Mutating a minibinder against a MepB family protein

The target is a MepB family protein from Glutamicibacter.

Target sequence: MQYAGLRRYLAQRGLPAESIETLELEEQGSDYGAALLRVGQQRWRVRIGRVTATKPGAFVAVWQRGADGQTRPFHDGPELEDLLVFVNEGPHSGVFHFTAQQQVELGIVRSHAQAGKRGFRLYPPWCHELNAQAKRTQRRQAPCFTEL

Starting binder sequence: MTREEQYKESEKLMKEAIKDMEKETGVSEKDAKTFEELFEEGFEESLKNNLSLEEAKEAVLQKGLKFAEEKGYEDEIFEALADIFD

Folding the sequences together gives this model.
Amino acid sequence: MQYAGLRRYLAQRGLPAESIETLELEEQGSDYGAALLRVGQQRWRVRIGRVTATKPGAFVAVWQRGADGQTRPFHDGPELEDLLVFVNEGPHSGVFHFTAQQQVELGIVRSHAQAGKRGFRLYPPWCHELNAQAKRTQRRQAPCFTEL
Amino acid sequence: MTREEQYKESEKLMKEAIKDMEKETGVSEKDAKTFEELFEEGFEESLKNNLSLEEAKEAVLQKGLKFAEEKGYEDEIFEALADIFD
Repeated sequence: MQYAGLRRYLAQRGLPAESIETLELEEQGSDYGAALLRVGQQRWRVRIGRVTATKPGAFVAVWQRGADGQTRPFHDGPELEDLLVFVNEGPHSGVFHFTAQQQVELGIVRSHAQAGKRGFRLYPPWCHELNAQAKRTQRRQAPCFTEL
Repeated sequence: MTREEQYKESEKLMKEAIKDMEKETGVSEKDAKTFEELFEEGFEESLKNNLSLEEAKEAVLQKGLKFAEEKGYEDEIFEALADIFD
């Protein structure tokens, strides 16, 4: 519902906590903090990244379920919400804020060029000693990251 | 690497991901074995159908995904395979 990280992020952007309206709780539930919010004139899809001791970074699920029970990625388009994924790891805290365009560019959503993802890994700048694939992902995600 | 060798490497990586998933989540040993068997079947079928590596990986993913959806393992399988399909 409310996250300390979300409040800090809004404060950094000059927005009061009362700007938040919860529109919908999403199926990913409490494991990912899944919600659709209105913040001012914008709609944000919010997640909390899953961090484990065995792998660097975090994982996030970003799928929807059709009436037939099948999962699918979200789709690009004019109604696509920004995606925010909060990550907390030890003393470190931050948020990835992906605009709709960045979600397309990073292949997170289905588009003409790509199938989209049902989940993906996130690598905040505090992650070190990453393999080549993970380091490339970290670099592509860095423009979307804000330390909190 | 030949296409057949690429198939074997992809199958190996996907089965290793399933073993890690079994250790790290509540997915049962029986269900983990079912995932591995579905992946083996999927790659065998893909080879017989002359699919490219990418087509084969997608077909194999869909077989595993169908089982995961029936059992409620969606997040577990997406996390386990994320690096392979990144």

All structures and outcomes described here are computed predictions, plausible but untested by experiment.

In round 1, Glu24Asp + Glu69Asp gives the binder a lower predicted affinity. Asp24 keeps the hydrogen bond to target Thr54. Glu69, however, lies against target Gln70 and hydrogen-bonds to Thr71, whereas the shorter Asp69 pairs with target Arg65 instead. Losing the hold on Thr71 may be the cost. The starting sequence remains the working design.

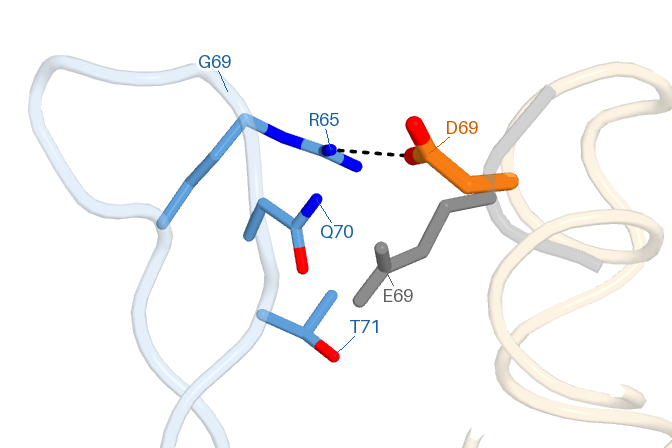
Glu69Asp, with the old side chain in gray, the new one in orange, and target Arg65, Gln70 and Thr71 in blue. Dashes in these pictures mark polar contacts in a single prediction; the discussion ignores those that don't recur across predictions.

After Leu65Glu + Glu69Asp in round 2, the binder is predicted to bind far more loosely. The mutations replace a leucine that rests on target Arg118 and the glutamate that holds target Thr71. The variant cannot be placed reliably on the target, so no new contacts explain the loss, and it is dropped.

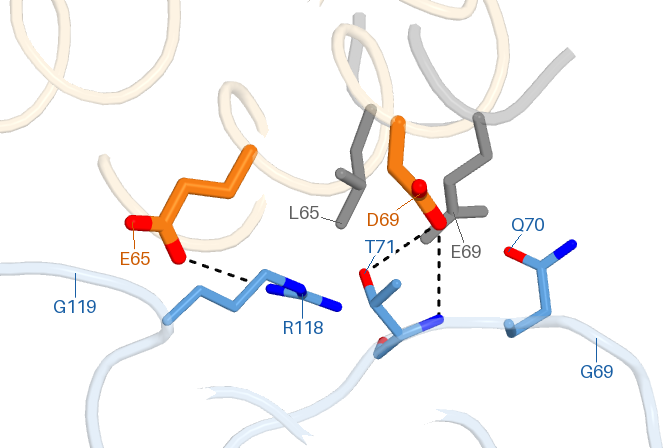
Leu65Glu + Glu69Asp with target Gln70, Thr71 and Arg118.

In round 3, Leu65Glu + Glu74Leu + Ile77Ala greatly boosts predicted binding. Glu65 leaves target Arg118 and takes over from binder Glu69 the hydrogen bonds to the backbone and side chain of target Thr71. Leu74 gives up a salt bridge with target Arg65 but offers target Trp63 a nonpolar surface, which plausibly suits the indole ring. Position 77 has no lasting target contact in either form, while binder Asp20 gains a salt bridge with target Lys55. No single mutation can be credited, and all three enter the working design.

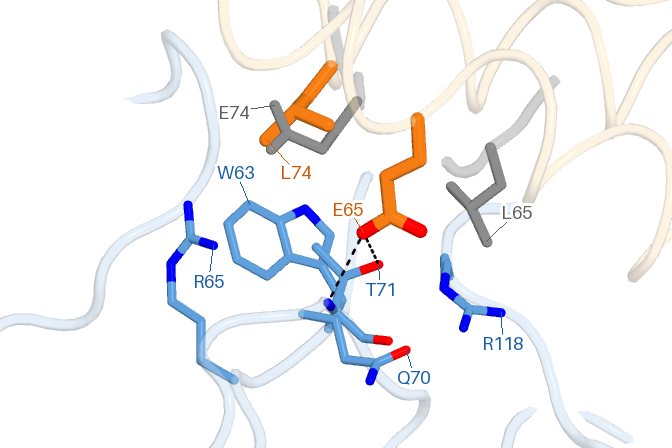
Leu65Glu + Glu74Leu with target Trp63, Arg65, Thr71 and Arg118.

Introducing Asp75Gln + Asp86Gln in round 4 is expected to lower binding sharply. Asp75 sits against target Gly29 and Ala61 and hydrogen-bonds to the Ser30 backbone, while Asp86 pairs with target Lys117. The neutral glutamines keep none of these contacts, and the binder docks differently, suggesting that one or both aspartates help to position it. Both aspartates stay.

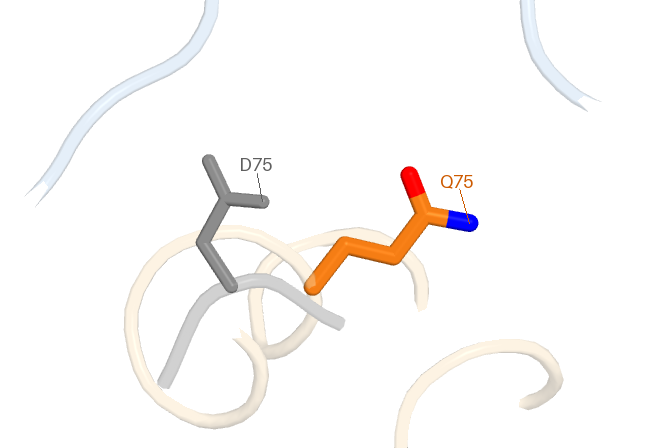
Asp75Gln, with the old binder superimposed on the new pose.

With Glu69Asp + Glu79Met in round 5, binding is expected to increase relative to the working design. Position 69 now pairs with target Arg65 at either length, so shortening it may be harmless once binder Glu65 holds Thr71. Met79 loses salt bridges with target Arg50 and Arg121 but stays on Phe59, an aromatic partner well suited to a flexible thioether. Binder Glu24 also gains contacts with target Thr52 and Ala53. Both mutations are carried forward.

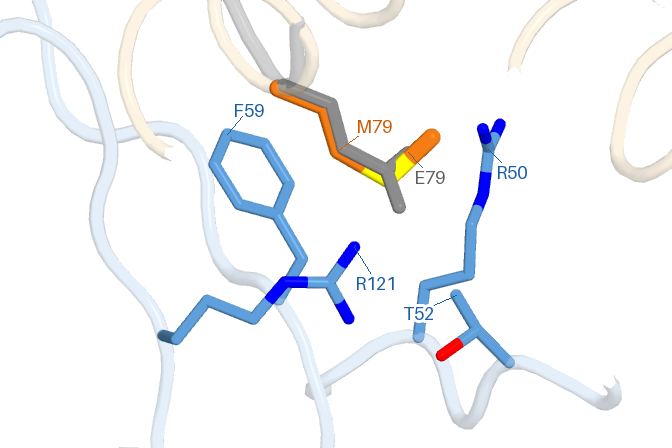
Glu79Met with target Arg50, Thr52, Phe59 and Arg121.

Introduced in round 6, Leu61Phe + Asp86Ile compromises the predicted affinity. Phe61 rests on target Arg118 as the leucine does. Ile86 loses the salt bridge with target Lys117 and the backbone hydrogen bond to target Gln133, which seems the likelier source of the decline. The pair is discarded.

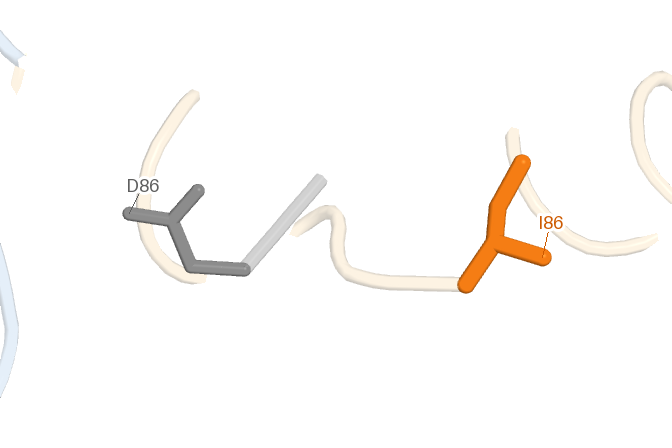
Asp86Ile, with the old binder overlaid on the new pose.

After Glu24Arg + Glu65Asp in round 7, the modelled binder holds much more loosely. Glu24 accepts hydrogen bonds from the backbone of target Ala53 and Thr54, a role that an arginine side chain cannot fill. Arg24 keeps a bond to the Thr54 side chain but brings positive charge near target Arg121. Asp65, a methylene shorter than glutamate, lets go of target Thr71. Either change could be costly, and neither is kept.

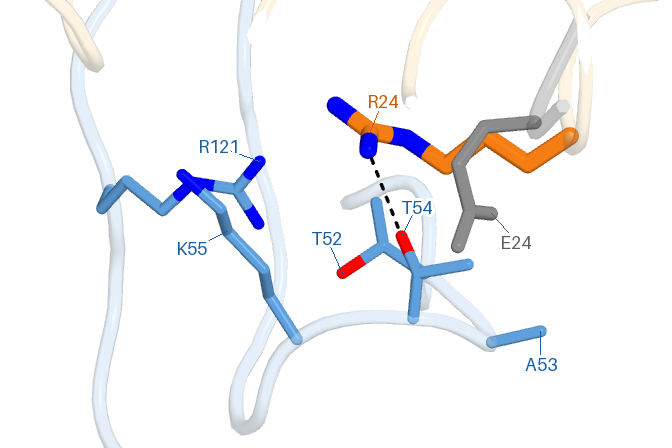
Glu24Arg with target Thr52, Ala53, Thr54 and Arg121.

In round 8, Glu65Tyr + Asp75Ile strongly reduces predicted binding. Tyr65 lies against target Arg118 instead of bonding to Thr71, and Ile75 loses the aspartate's current hydrogen bond to target Trp63, only grazing Arg50 and Ala61. Binder Glu24 also slips from target Thr52 and Ala53. The added bulk apparently fails to replace these polar contacts, and the working design stands.

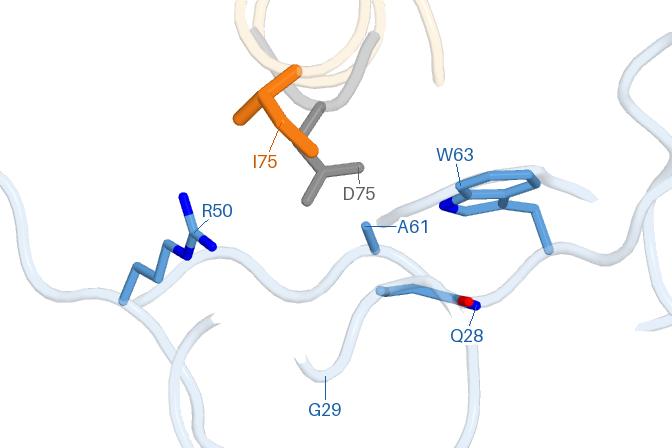
Asp75Ile with target Gly29, Arg50, Ala61 and Trp63.

Introducing Asp69Ser + Phe78Tyr in round 9 is predicted to lower binding. Ser69 forfeits the salt bridge with target Arg65. Tyr78 stays against target Trp63 and Arg118 and hydrogen-bonds to Thr71, but binder residues 65, 74 and 78 all lose their packing against that threonine. The missing charge or the intruding hydroxyl may be responsible. Neither mutation is retained.

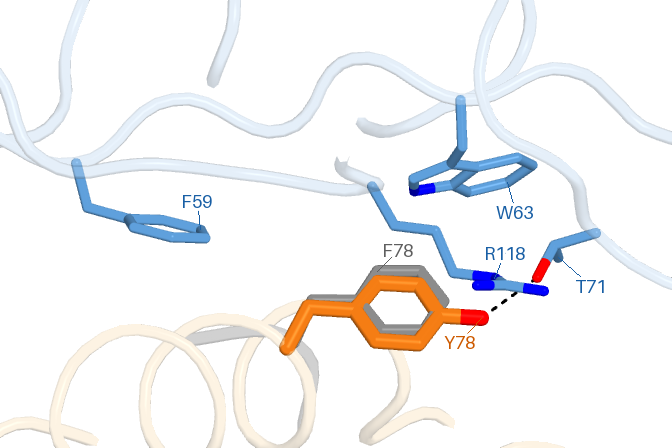
Phe78Tyr with target Phe59, Trp63, Thr71 and Arg118.

With Glu65Asp + Glu76Tyr + Phe78Gly in round 10, binding is expected to fall far below that of the working design. Glycine removes the ring that contacts target Trp63, Thr71 and Arg118, and may also destabilize the binder's fourth helix. Tyr76 loses the salt bridge with target Arg50, and Asp65 bonds only to the side chain of target Thr71. The losses cannot be separated, and the set is dropped.

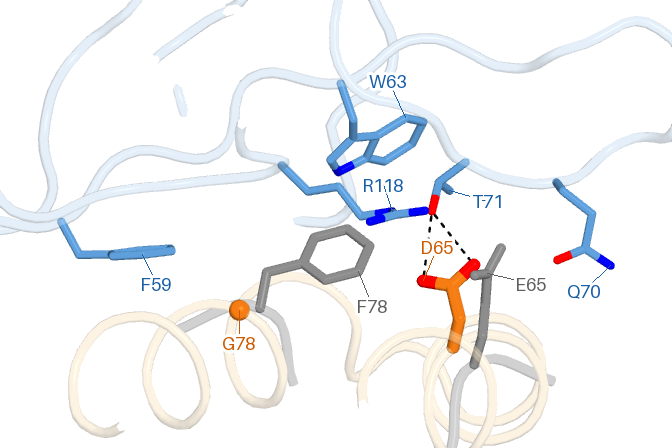
Glu65Asp + Phe78Gly with target Phe59, Trp63, Thr71 and Arg118.

Introduced in round 11, Lys23Asn + Glu24Asp leaves the predicted affinity about the same. In the binder's first helix, Asn23 draws back from target Thr54. Asp24 loses contact with target Ala53 but still bonds to the backbone and side chain of Thr54, so a shorter carboxylate seems adequate for this loop. The working design is unchanged.

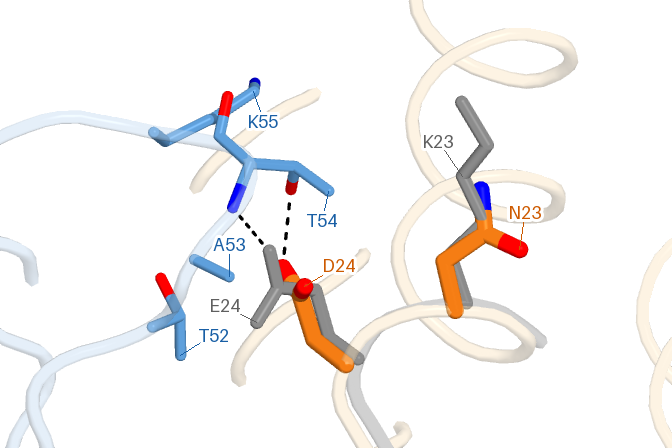
Lys23Asn + Glu24Asp with target Thr52, Ala53, Thr54 and Lys55.

After Glu54Ile + Asp75Val + Asp83Ser in round 12, the binder is predicted to bind more loosely. Binder position 54 has only a glancing contact with target Ala115 to lose. Val75 trades the hydrogen bond to target Trp63 for broader packing around Gly29, Asp31 and Phe59. Ser83 replaces salt bridges to target Lys55 and Arg121 with a hydrogen bond to Lys55, and binder Asp86 parts from target Lys117. The lost polar contacts probably outweigh the packing, and the mutations are set aside.

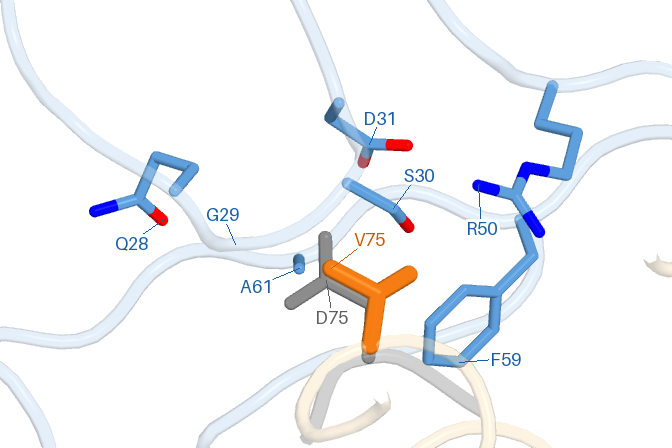
Asp75Val with target Gly29, Asp31, Phe59 and Ala61.

In round 13, Glu24Asp + Leu47Lys improves predicted binding. This time Asp24 keeps the hydrogen bonds to the backbone of both target Ala53 and Thr54, and binder Met79 gains contact with target Thr52, as it does in round 11. Position 47, in the binder's second helix, makes no stable target contact before or after. The contacts do not clearly explain the gain, but both mutations join the working design.

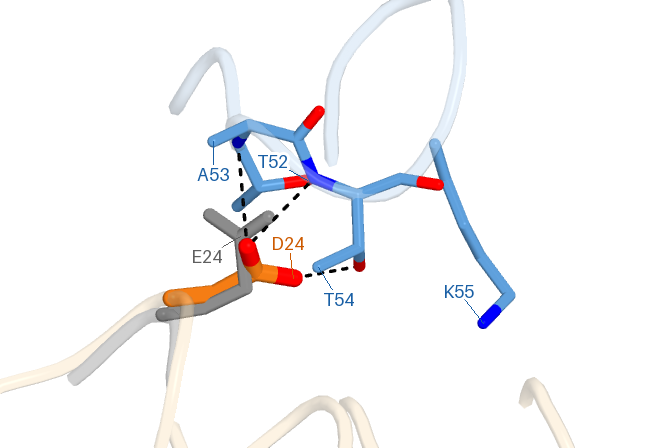
Glu24Asp with target Thr52, Ala53, Thr54 and Lys55.

Introducing Leu74Glu + Glu76Arg in round 14 is expected to weaken binding greatly. Glu74 loses the leucine's packing against target Trp63 and Thr71, and Arg76 turns a salt bridge with target Arg50 into a meeting of positive charges. Lost nonpolar contact and repulsion may both contribute. The working design keeps Leu74 and Glu76.

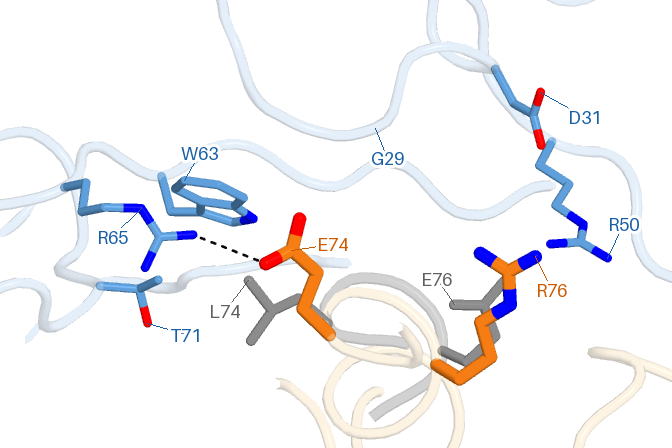
Leu74Glu + Glu76Arg with target Gly29, Arg50, Trp63 and Thr71.

With Asp24Ala + Glu54Lys in round 15, binding is expected to drop steeply. The methyl group of Ala24 cannot accept hydrogen bonds from target Ala53 and Thr54, whereas binder Lys54 loses only a faint contact with target Ala115. Release of the target loop is the more evident explanation, although the charge reversal could add to it. Neither mutation is adopted.

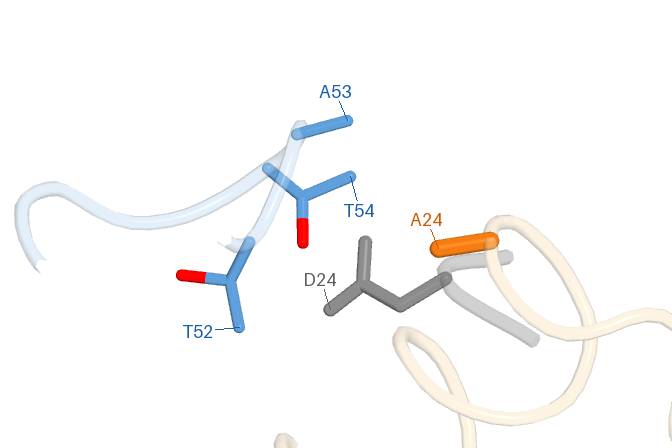
Asp24Ala with target Thr52, Ala53 and Thr54.

Introduced in round 16, Lys23Ser + Phe78Ser gives a reduced predicted affinity. Ser23 hardly reaches target Thr54, where the lysine rests, and Ser78 keeps contact with target Arg118 but loses Trp63 and Thr71. The serines seem too small to cover these surfaces, and they are not kept.

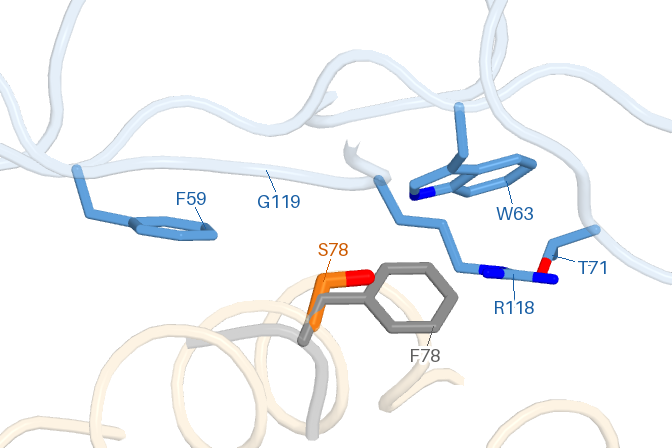
Phe78Ser with target Phe59, Trp63, Thr71 and Arg118.

After Asp24Ser + Glu76Asp + Asp86Ala in round 17, the binder is predicted to bind far more weakly. Ser24 releases the target loop at Thr52 to Thr54, and binder Asp20 and Lys23 lose their packing there too. Asp76 keeps its charge but no longer pairs with target Arg50. Ala86 retains the backbone hydrogen bond to target Gln133 but loses the salt bridge with Lys117. These losses plausibly add up, and the variant is discarded.

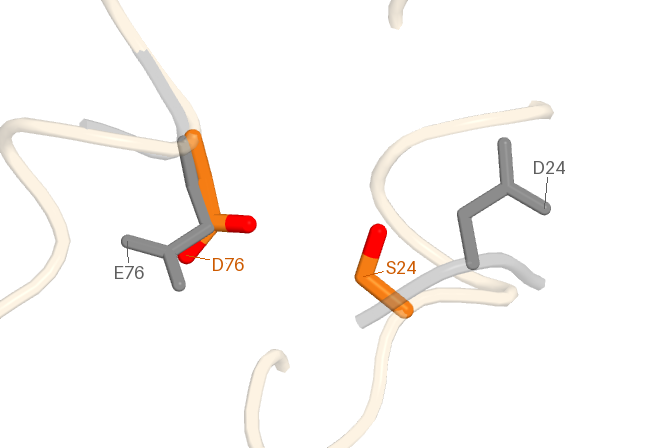
Asp24Ser + Glu76Asp, with the old binder superimposed on the new pose.

In round 18, Asp69Glu + Asp75Phe does not appreciably alter predicted binding. Glu69 preserves the salt bridge with target Arg65. Phe75 gives up the hydrogen bond to target Trp63 but spreads over Ser30, Arg50, Phe59 and Ala61, which may compensate. The working design stays as it is.

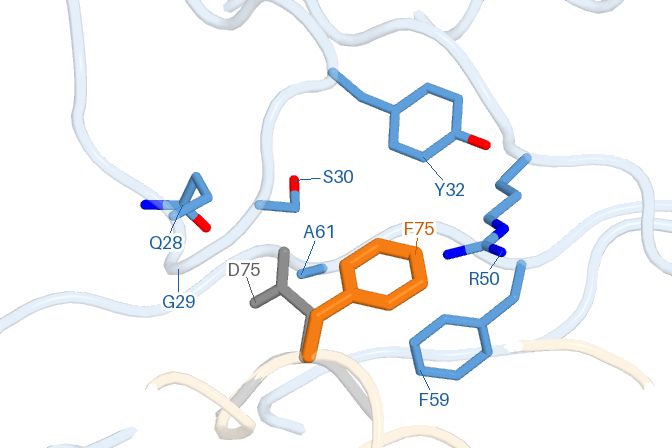
Asp75Phe with target Ser30, Arg50, Phe59 and Ala61.

The best design overall is the one from round 13, which is predicted to bind far better than the start. It carries Glu24Asp + Leu47Lys + Leu65Glu + Glu69Asp + Glu74Leu + Ile77Ala + Glu79Met.

Final binder sequence: MTREEQYKESEKLMKEAIKDMEKDTGVSEKDAKTFEELFEEGFEESKKNNLSLEEAKEAVLQKGEKFADEKGYLDEAFMALADIFD

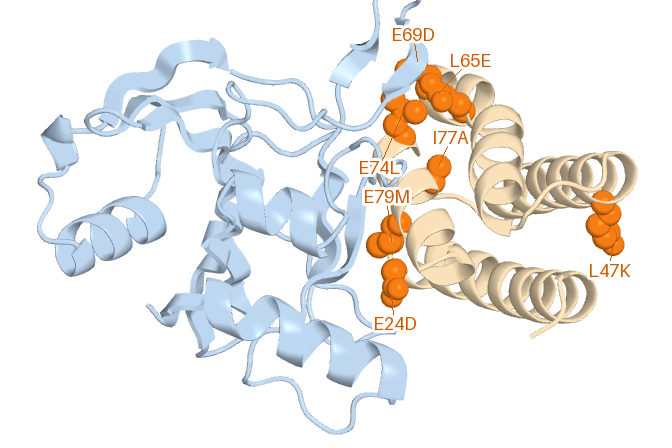
The final complex, with the target in pale blue, the binder in pale orange and the side chains that differ from the start as orange spheres.

Against this target, the predictions favor a nonpolar center surrounded by well-placed carboxylates, although each preference is inferred from mutations made in combination. At the center, binder Leu74 and Phe78 cover target Trp63 and Thr71, binder Met79 lies on target Phe59, and binder Leu61 and Phe78 meet target Arg118. Binder position 24 calls for aspartate or glutamate to accept hydrogen bonds from the target loop around Thr54. Target Thr71 is best served by a glutamate long enough to reach both its backbone and its hydroxyl, supplied here by binder position 65.

Around that center, the favored designs pair binder Asp20, Asp69, Glu76, Asp83 and Asp86 with target Lys55, Arg65, Arg50, Arg121 and Lys117, respectively. Binder position 69 accepts either acid once Glu65 holds target Thr71. Position 75 accepts aspartate or a broadly packing phenylalanine, while variants carrying glutamine, isoleucine or valine there fare worse. The predictions argue against arginine at binder positions 24 and 76, small neutral residues at 24 and 78, shorter acids at 65 and 76, a return to glutamate at 74, and removal of the charge at 86.